Client: The target is the SEC7 domain of sec72, an ADP-ribosylation factor guanine nucleotide-exchange factor from Schizosaccharomyces pombe.

Target sequence: QFESNKQRKKLLRTCINKFNYKPTRGLKMLSENEYVDINDPKAIAEFLFRADGIDKTTLGDYLGEGDEKSISVMHEFIDCLSFINLKFVDALRRLLQCFRLPGEAQKIDRIMLKFSERYMKENPSAFANADTAYILAYSIILLNTDLHSPRIKNKMTKEDFIKNNRGINDGADLDEDYLGFVYDDILKN

Starting nanobody, numbered sequentially along the chain: QLQLVESGGGLVQAGGSMRLSCAASRNINRYIMGWHRQAPGKQRELVAKIKRGMNWYADSVKGRFTISRDNTKNTVYLQMNSLKVEDTAVYYCAARRPSSSDLYWGQGTQVTVSS

Consultant: Every structure and binding outcome here is predicted rather than measured.

Client: If we introduce K51Y+S99M into the binder, should we expect it to improve?

Consultant: No, expect a decline. In the binder's CDR2 loop, K51 forms a salt bridge with target D109, hydrogen-bonds to Y134 and lies against Y134 and Y138. In CDR3, S99 hydrogen-bonds to target D131. The mutations remove the charge and the serine hydroxyl, but the variant has no reliable pose, and their effects cannot be separated. The start remains the running best.

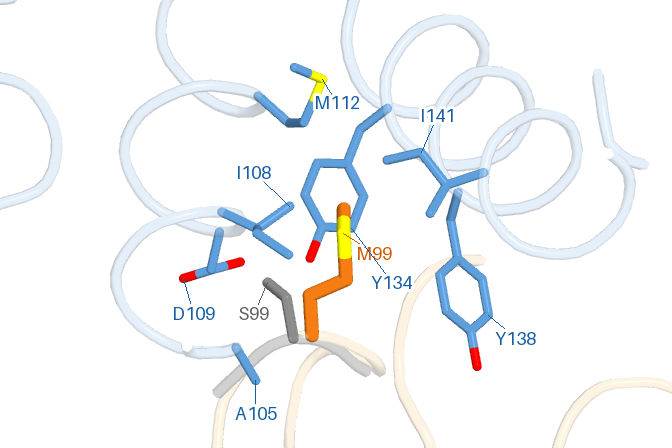
S99M near target D109, Y134 and Y138, with the old binder laid onto the new pose, the old side chain gray, the new one orange and target residues blue. Throughout, dashed lines are the polar contacts of just the one model drawn; only those that persist from model to model count as bonds in the text.

Client: Evaluate R30T+P98V: better binder, worse binder, or equivalent?

Consultant: A worse binder is predicted. R30 in CDR1 makes a salt bridge with target D170, while P98 in CDR3 nestles against target D131, Y134 and I135. The new contacts are uncertain. Losing proline's rigid ring may loosen CDR3, though either mutation could be responsible.

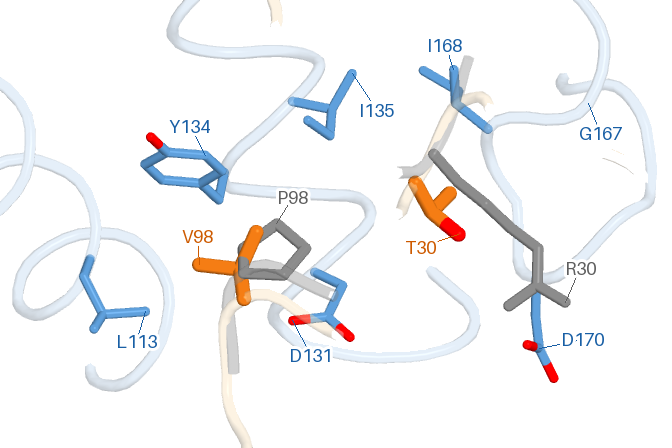
R30T+P98V with target D131, Y134, I135 and D170.

Client: Classify the effect of M54E on binding as increased, decreased, or unchanged.

Consultant: Decreased, in the prediction. M54 in CDR2 rests on target Y138 and L142. The glutamate variant cannot be placed with confidence, plausibly because a carboxylate is costly to bury against such a hydrophobic patch.

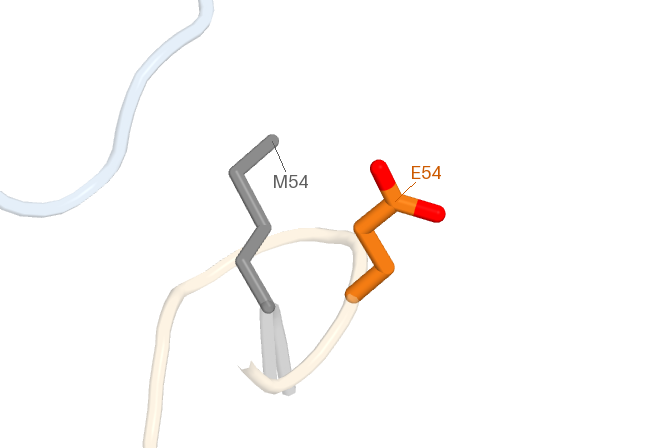
M54E, with the old binder laid onto the new pose and no target residue close enough to draw.

Client: Should we expect R30I+W56D to improve the binder?

Consultant: Yes, improvement is expected. Binder position 30 trades its salt bridge with target D170 for packing against D131. In CDR2, W56 lies against target Q106, whereas D56 finds no steady partner. Binder N29 also gains contact with target I168, and binder K51 stops packing against target Y134. These shifts do not clearly explain the gain or single out either mutation. Both enter the running best.

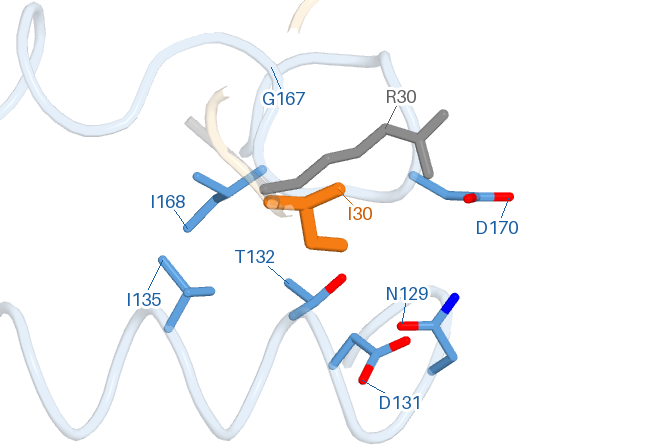
R30I with target D131, I135, I168 and D170.

Client: Is the binder better, worse, or equivalent with R97L+P98N?

Consultant: Far worse, by prediction. R97 in CDR3 forms salt bridges with target D131 and D170, which leucine cannot do. Asparagine meanwhile replaces the proline that fits against target Y134 and I135. No dependable pose emerges, and either loss could matter.

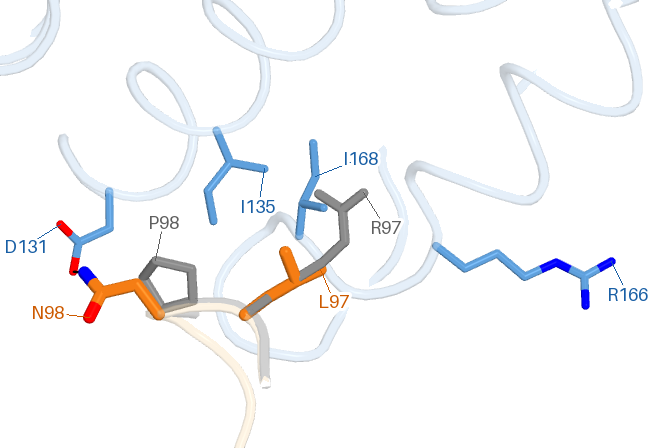
R97L+P98N near target D131, I135 and I168, with the old binder laid onto the new pose.

Client: Does N27D leave binding increased, decreased, or unchanged?

Consultant: Essentially unchanged, as modelled. N27 in CDR1 only grazes target R166 and G167. Aspartate adds a salt bridge to R166, but packing is lost between binder N29 and target I168, and between binder M54 and target Y138. These may cancel, or a peripheral salt bridge may be worth little in water. The running best keeps N27.

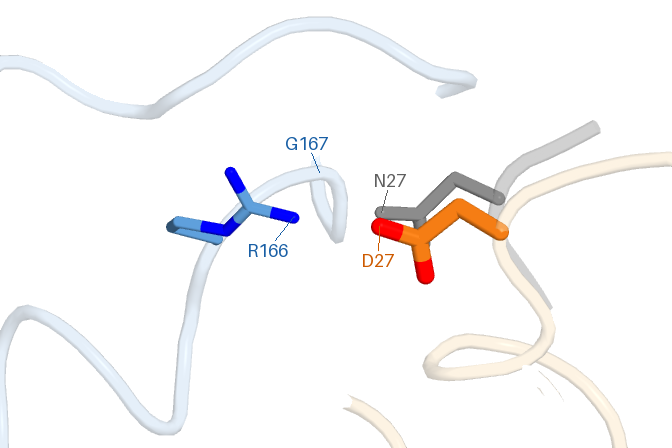
N27D with target R166 and G167.

Client: If we introduce N29Q, should the binder improve?

Consultant: No, expect a large decline. N29 in CDR1 hydrogen-bonds to the target backbone at N164 and R166 and touches I168. Glutamine offers the same amide one carbon farther out, yet gives no trustworthy pose. That suggests these bonds depend on precise reach.

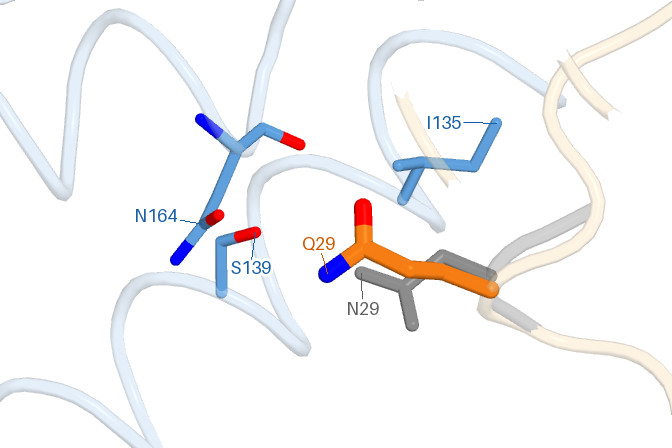
N29Q near target I135, S139 and N164, with the old binder laid onto the new pose.

Client: Evaluate M54F+N55T: better, worse, or equivalent?

Consultant: A better binder is predicted. In the running best, M54 touches only target Y138, while F54 covers Y138 and L142. Binder K51 regains packing with target Y134, though binder N29 loses target I168. Neither asparagine nor threonine at binder position 55 makes a lasting contact. A ring that better covers the hydrophobic patch is a plausible cause, but this step does not isolate it. Both mutations carry forward.

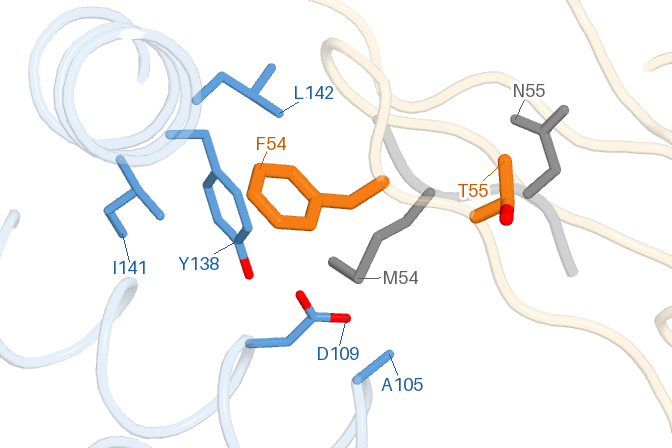
M54F+N55T with target Y138, I141 and L142.

Client: How would you classify binding with R97N+P98V: increased, decreased, or unchanged?

Consultant: Greatly decreased, in the prediction, and the pose is unresolved. Asparagine is short and neutral, so it cannot reproduce R97's salt bridges to target D131 and D170. Valine keeps binder position 98 nonpolar, which apparently is not enough to preserve the fit.

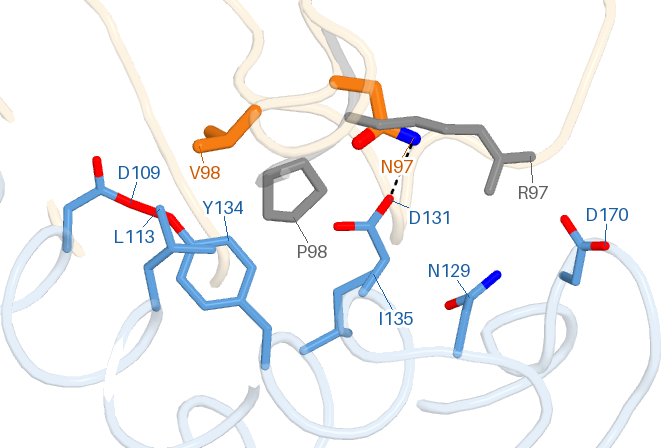
R97N+P98V with target D131, Y134, I135 and D170.

Client: Should we expect an improvement from R97Y+P98N?

Consultant: No, expect a steep decline. Tyrosine supplies bulk without the positive charge that R97 presents to target D131 and D170, and the proline against target Y134 and I135 is gone too. With no reliable placement, the blame cannot be divided.

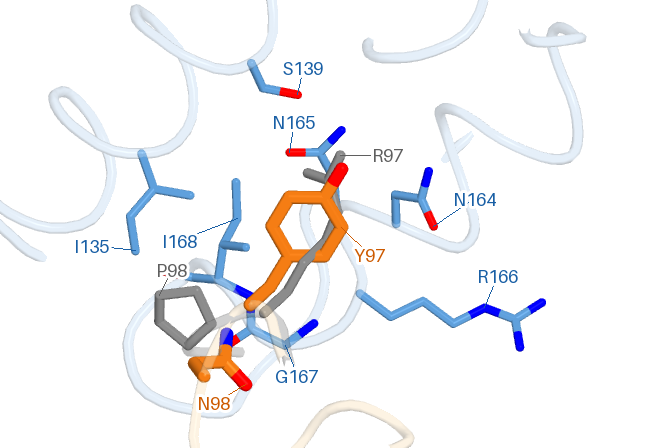
R97Y+P98N near target I135, N164 and R166, with the old binder laid onto the new pose.

Client: Does I30H+S99Y make a better, worse, or equivalent binder?

Consultant: A much worse one is predicted. Binder I30 sits against target D131 and I168, and binder S99 bonds to D131 through both backbone and side chain. Histidine is more polar than isoleucine, and tyrosine may be too large for serine's place, but the new pose is too uncertain to confirm either reason.

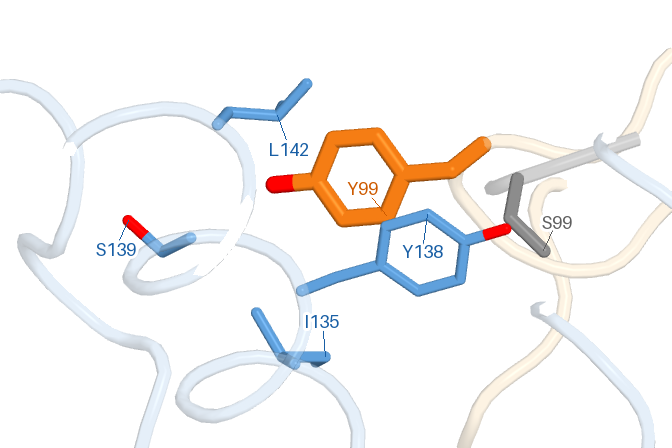
S99Y near target I135, Y138 and L142, with the old binder laid onto the new pose.

Client: Classify binding after N27W+R97M: increased, decreased, or unchanged?

Consultant: Sharply decreased, as computed, with no settled pose. Binder N27 is only marginally involved, while methionine cannot replace R97's salt bridges to target D131 and D170. Binder P98 is intact here, which strengthens the case for arginine's charge, although the bulky tryptophan could also hurt.

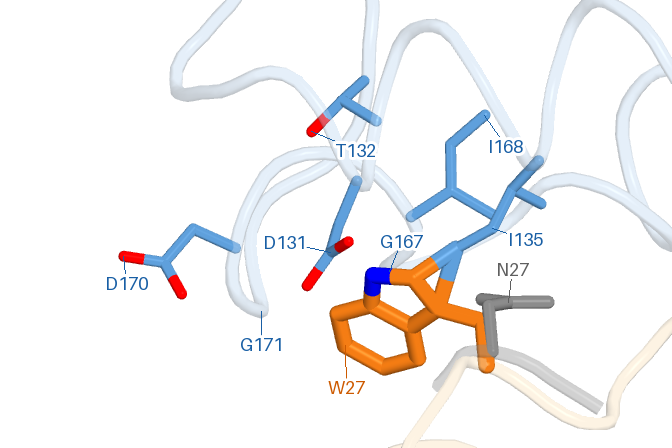
N27W near target D131, I168 and D170, with the old binder laid onto the new pose.

Client: If we introduce K51L, should we expect the binder to improve?

Consultant: Yes, improvement is expected. Leucine gives up the salt bridge to target D109 but stays against Y134 and Y138. Binder I30 also shifts from target D131 to I135. The tyrosine surface seems to prefer a nonpolar neighbour, perhaps because the salt bridge does not repay the cost of stripping water from lysine. L51 joins the running best.

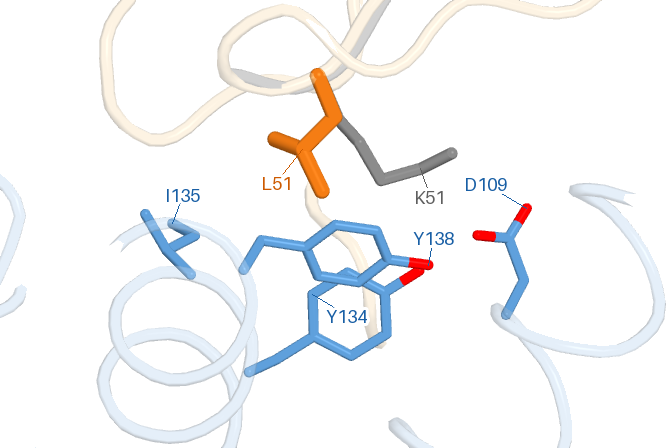
K51L with target D109, Y134 and Y138.

Client: Evaluate L51F+F54Y: better, worse, or equivalent?

Consultant: Worse, by prediction. Binder F51 adds target I135 to its tyrosine contacts, and binder Y54 exchanges target I141 for I108. Elsewhere, binder K49 loses a salt bridge to target D109, and binder P98 loses target I135. The new ring or the added hydroxyl may nudge the binder out of its fit, so neither is kept.

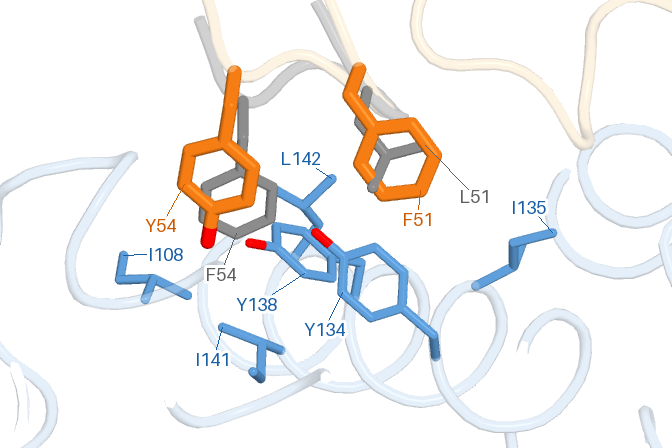
L51F+F54Y with target I108, Y134, I135, Y138 and L142.

Client: Is binding increased, decreased, or unchanged with N27Y+N29W?

Consultant: A large decrease is predicted. Binder Y27 reaches target G171, and binder W29 spreads over target R166, G167 and I168. Position 29 keeps its bond to the R166 backbone but swaps N164 for G167, while binder P98 loses target I135. As with glutamine, a larger residue seems a poor substitute for this asparagine, though Y27 may contribute.

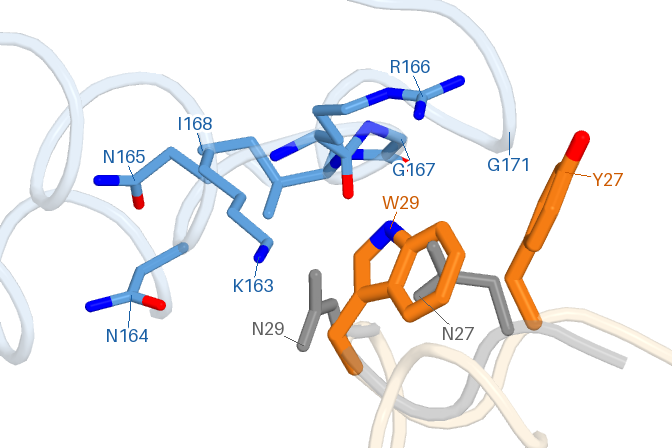
N27Y+N29W with target N164, R166, G167, I168 and G171.

Client: Would R52Y+D56L be expected to improve the binder?

Consultant: No, expect a large decline. R52 in CDR2 touches target I135 and hydrogen-bonds to S139, N165 and the N164 backbone. Tyrosine keeps the S139 and N165 bonds and reaches L142, but loses I135 and the backbone bond. Binder I30 and P98 also leave I135, and binder N29 loses its bond to N164, suggesting a wider disturbance. Binder position 56 touches target A105 either way, but may share the blame.

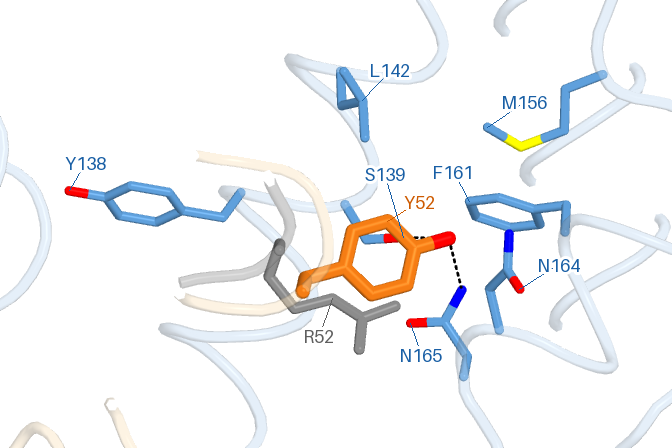
R52Y with target S139, L142, N164 and N165.

Client: Evaluate L51W+R52V: better binder, worse binder, or equivalent?

Consultant: Better, as modelled. Binder W51 leans on target Y138, giving up leucine's contact with Y134, which binder I32 now touches. V52 sheds arginine's hydrogen bonds and fits against target I135, Y138 and S139, while binder I30 moves from I135 back to D131. Nonpolar packing along this target helix apparently makes up for the lost bonds. Both mutations enter the running best.

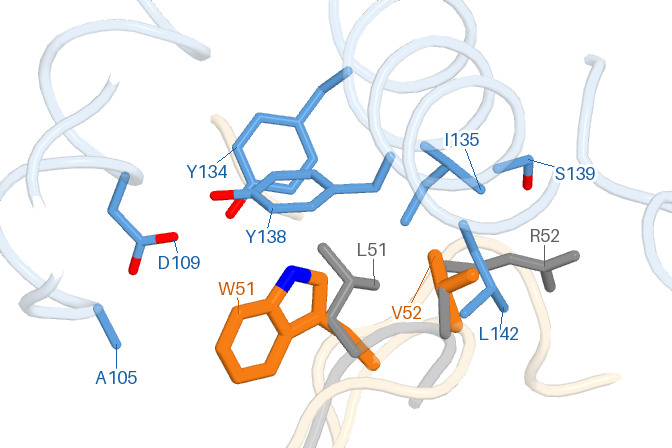
L51W+R52V with target Y134, I135, Y138 and S139.

Client: Classify the effect of I30N+I32T on binding: increased, decreased, or unchanged?

Consultant: Greatly decreased, in the prediction. In CDR1, N30 keeps target I168 but loses D131, and T32 gives up isoleucine's contact with target Y134. Binder D56, R97 and P98 also lose packing against target A105, D131 and I135, respectively. One or both isoleucines probably help seat the neighbouring loops, and both stay.

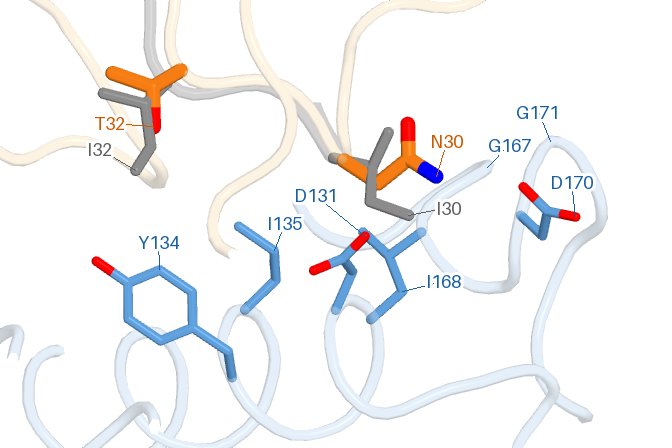
I30N+I32T with target D131, Y134, I135 and I168.

Client: If we introduce W51L, should we expect the binder to improve?

Consultant: No, expect a decline. Leucine touches target Y134 and I135 as well as Y138, but binder I32 loses target Y134, binder F54 loses target L142, and binder V52 shifts from I135 to L142. This step isolates tryptophan's advantage when valine is at 52, which may lie in how it positions its neighbours. W51 stays.

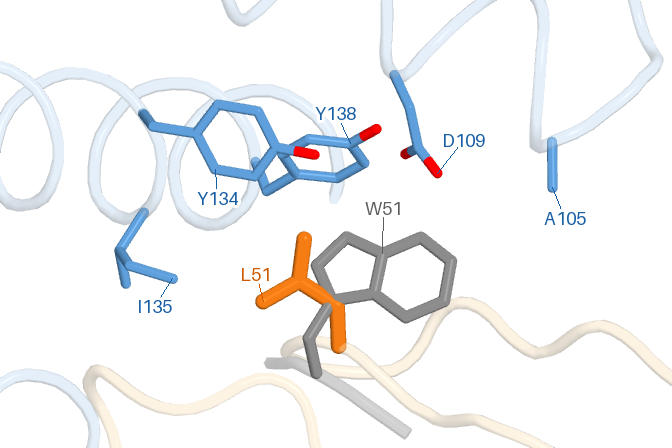
W51L with target Y134, I135 and Y138.

Client: Which design is best overall?

Consultant: The one carrying R30I+K51W+R52V+M54F+N55T+W56D. It is predicted to bind far better than the start, and its interface is modelled with confidence.

Its sequence is: QLQLVESGGGLVQAGGSMRLSCAASRNINIYIMGWHRQAPGKQRELVAKIWVGFTDYADSVKGRFTISRDNTKNTVYLQMNSLKVEDTAVYYCAARRPSSSDLYWGQGTQVTVSS

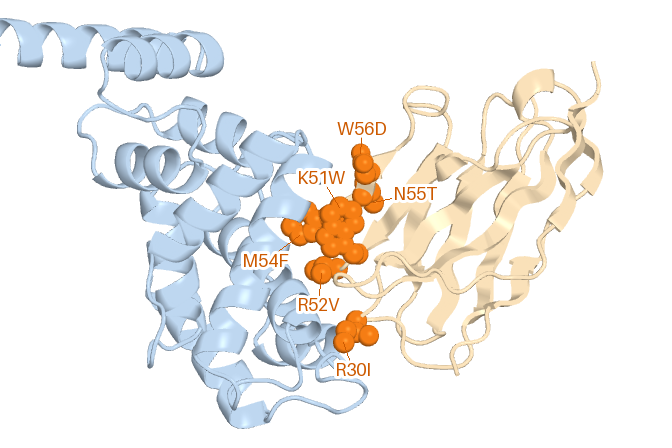
The whole final complex, with the target pale blue, the binder pale orange and side chains that differ from the start as orange spheres.

Client: What does this target want from a binder?

Consultant: The predictions favor a hydrophobic CDR2 against the target helix bearing I135, Y138, I141 and L142: tryptophan at binder position 51, a compact valine at 52 and phenylalanine at 54. In CDR1, they favor isoleucines at 30 and 32, beside target I168 and Y134.

Around that packing, they favor specific polar anchors. Binder N29 reaches the target backbone at N164 and R166, binder R97 pairs with target D131 and D170, and the small S99 bonds to D131, with the rigid P98 between them. The CDR3 evidence comes entirely from paired mutations, so each residue's share is uncertain.

They argue against charge at binder positions 51 or 54, longer side chains at 29, polar replacements for the CDR1 isoleucines and a neutral residue at 97. Extra contacts alone are a poor guide: a new salt bridge at 27 leaves predicted binding about the same, while trading the one at 51 for a nonpolar side chain improves it.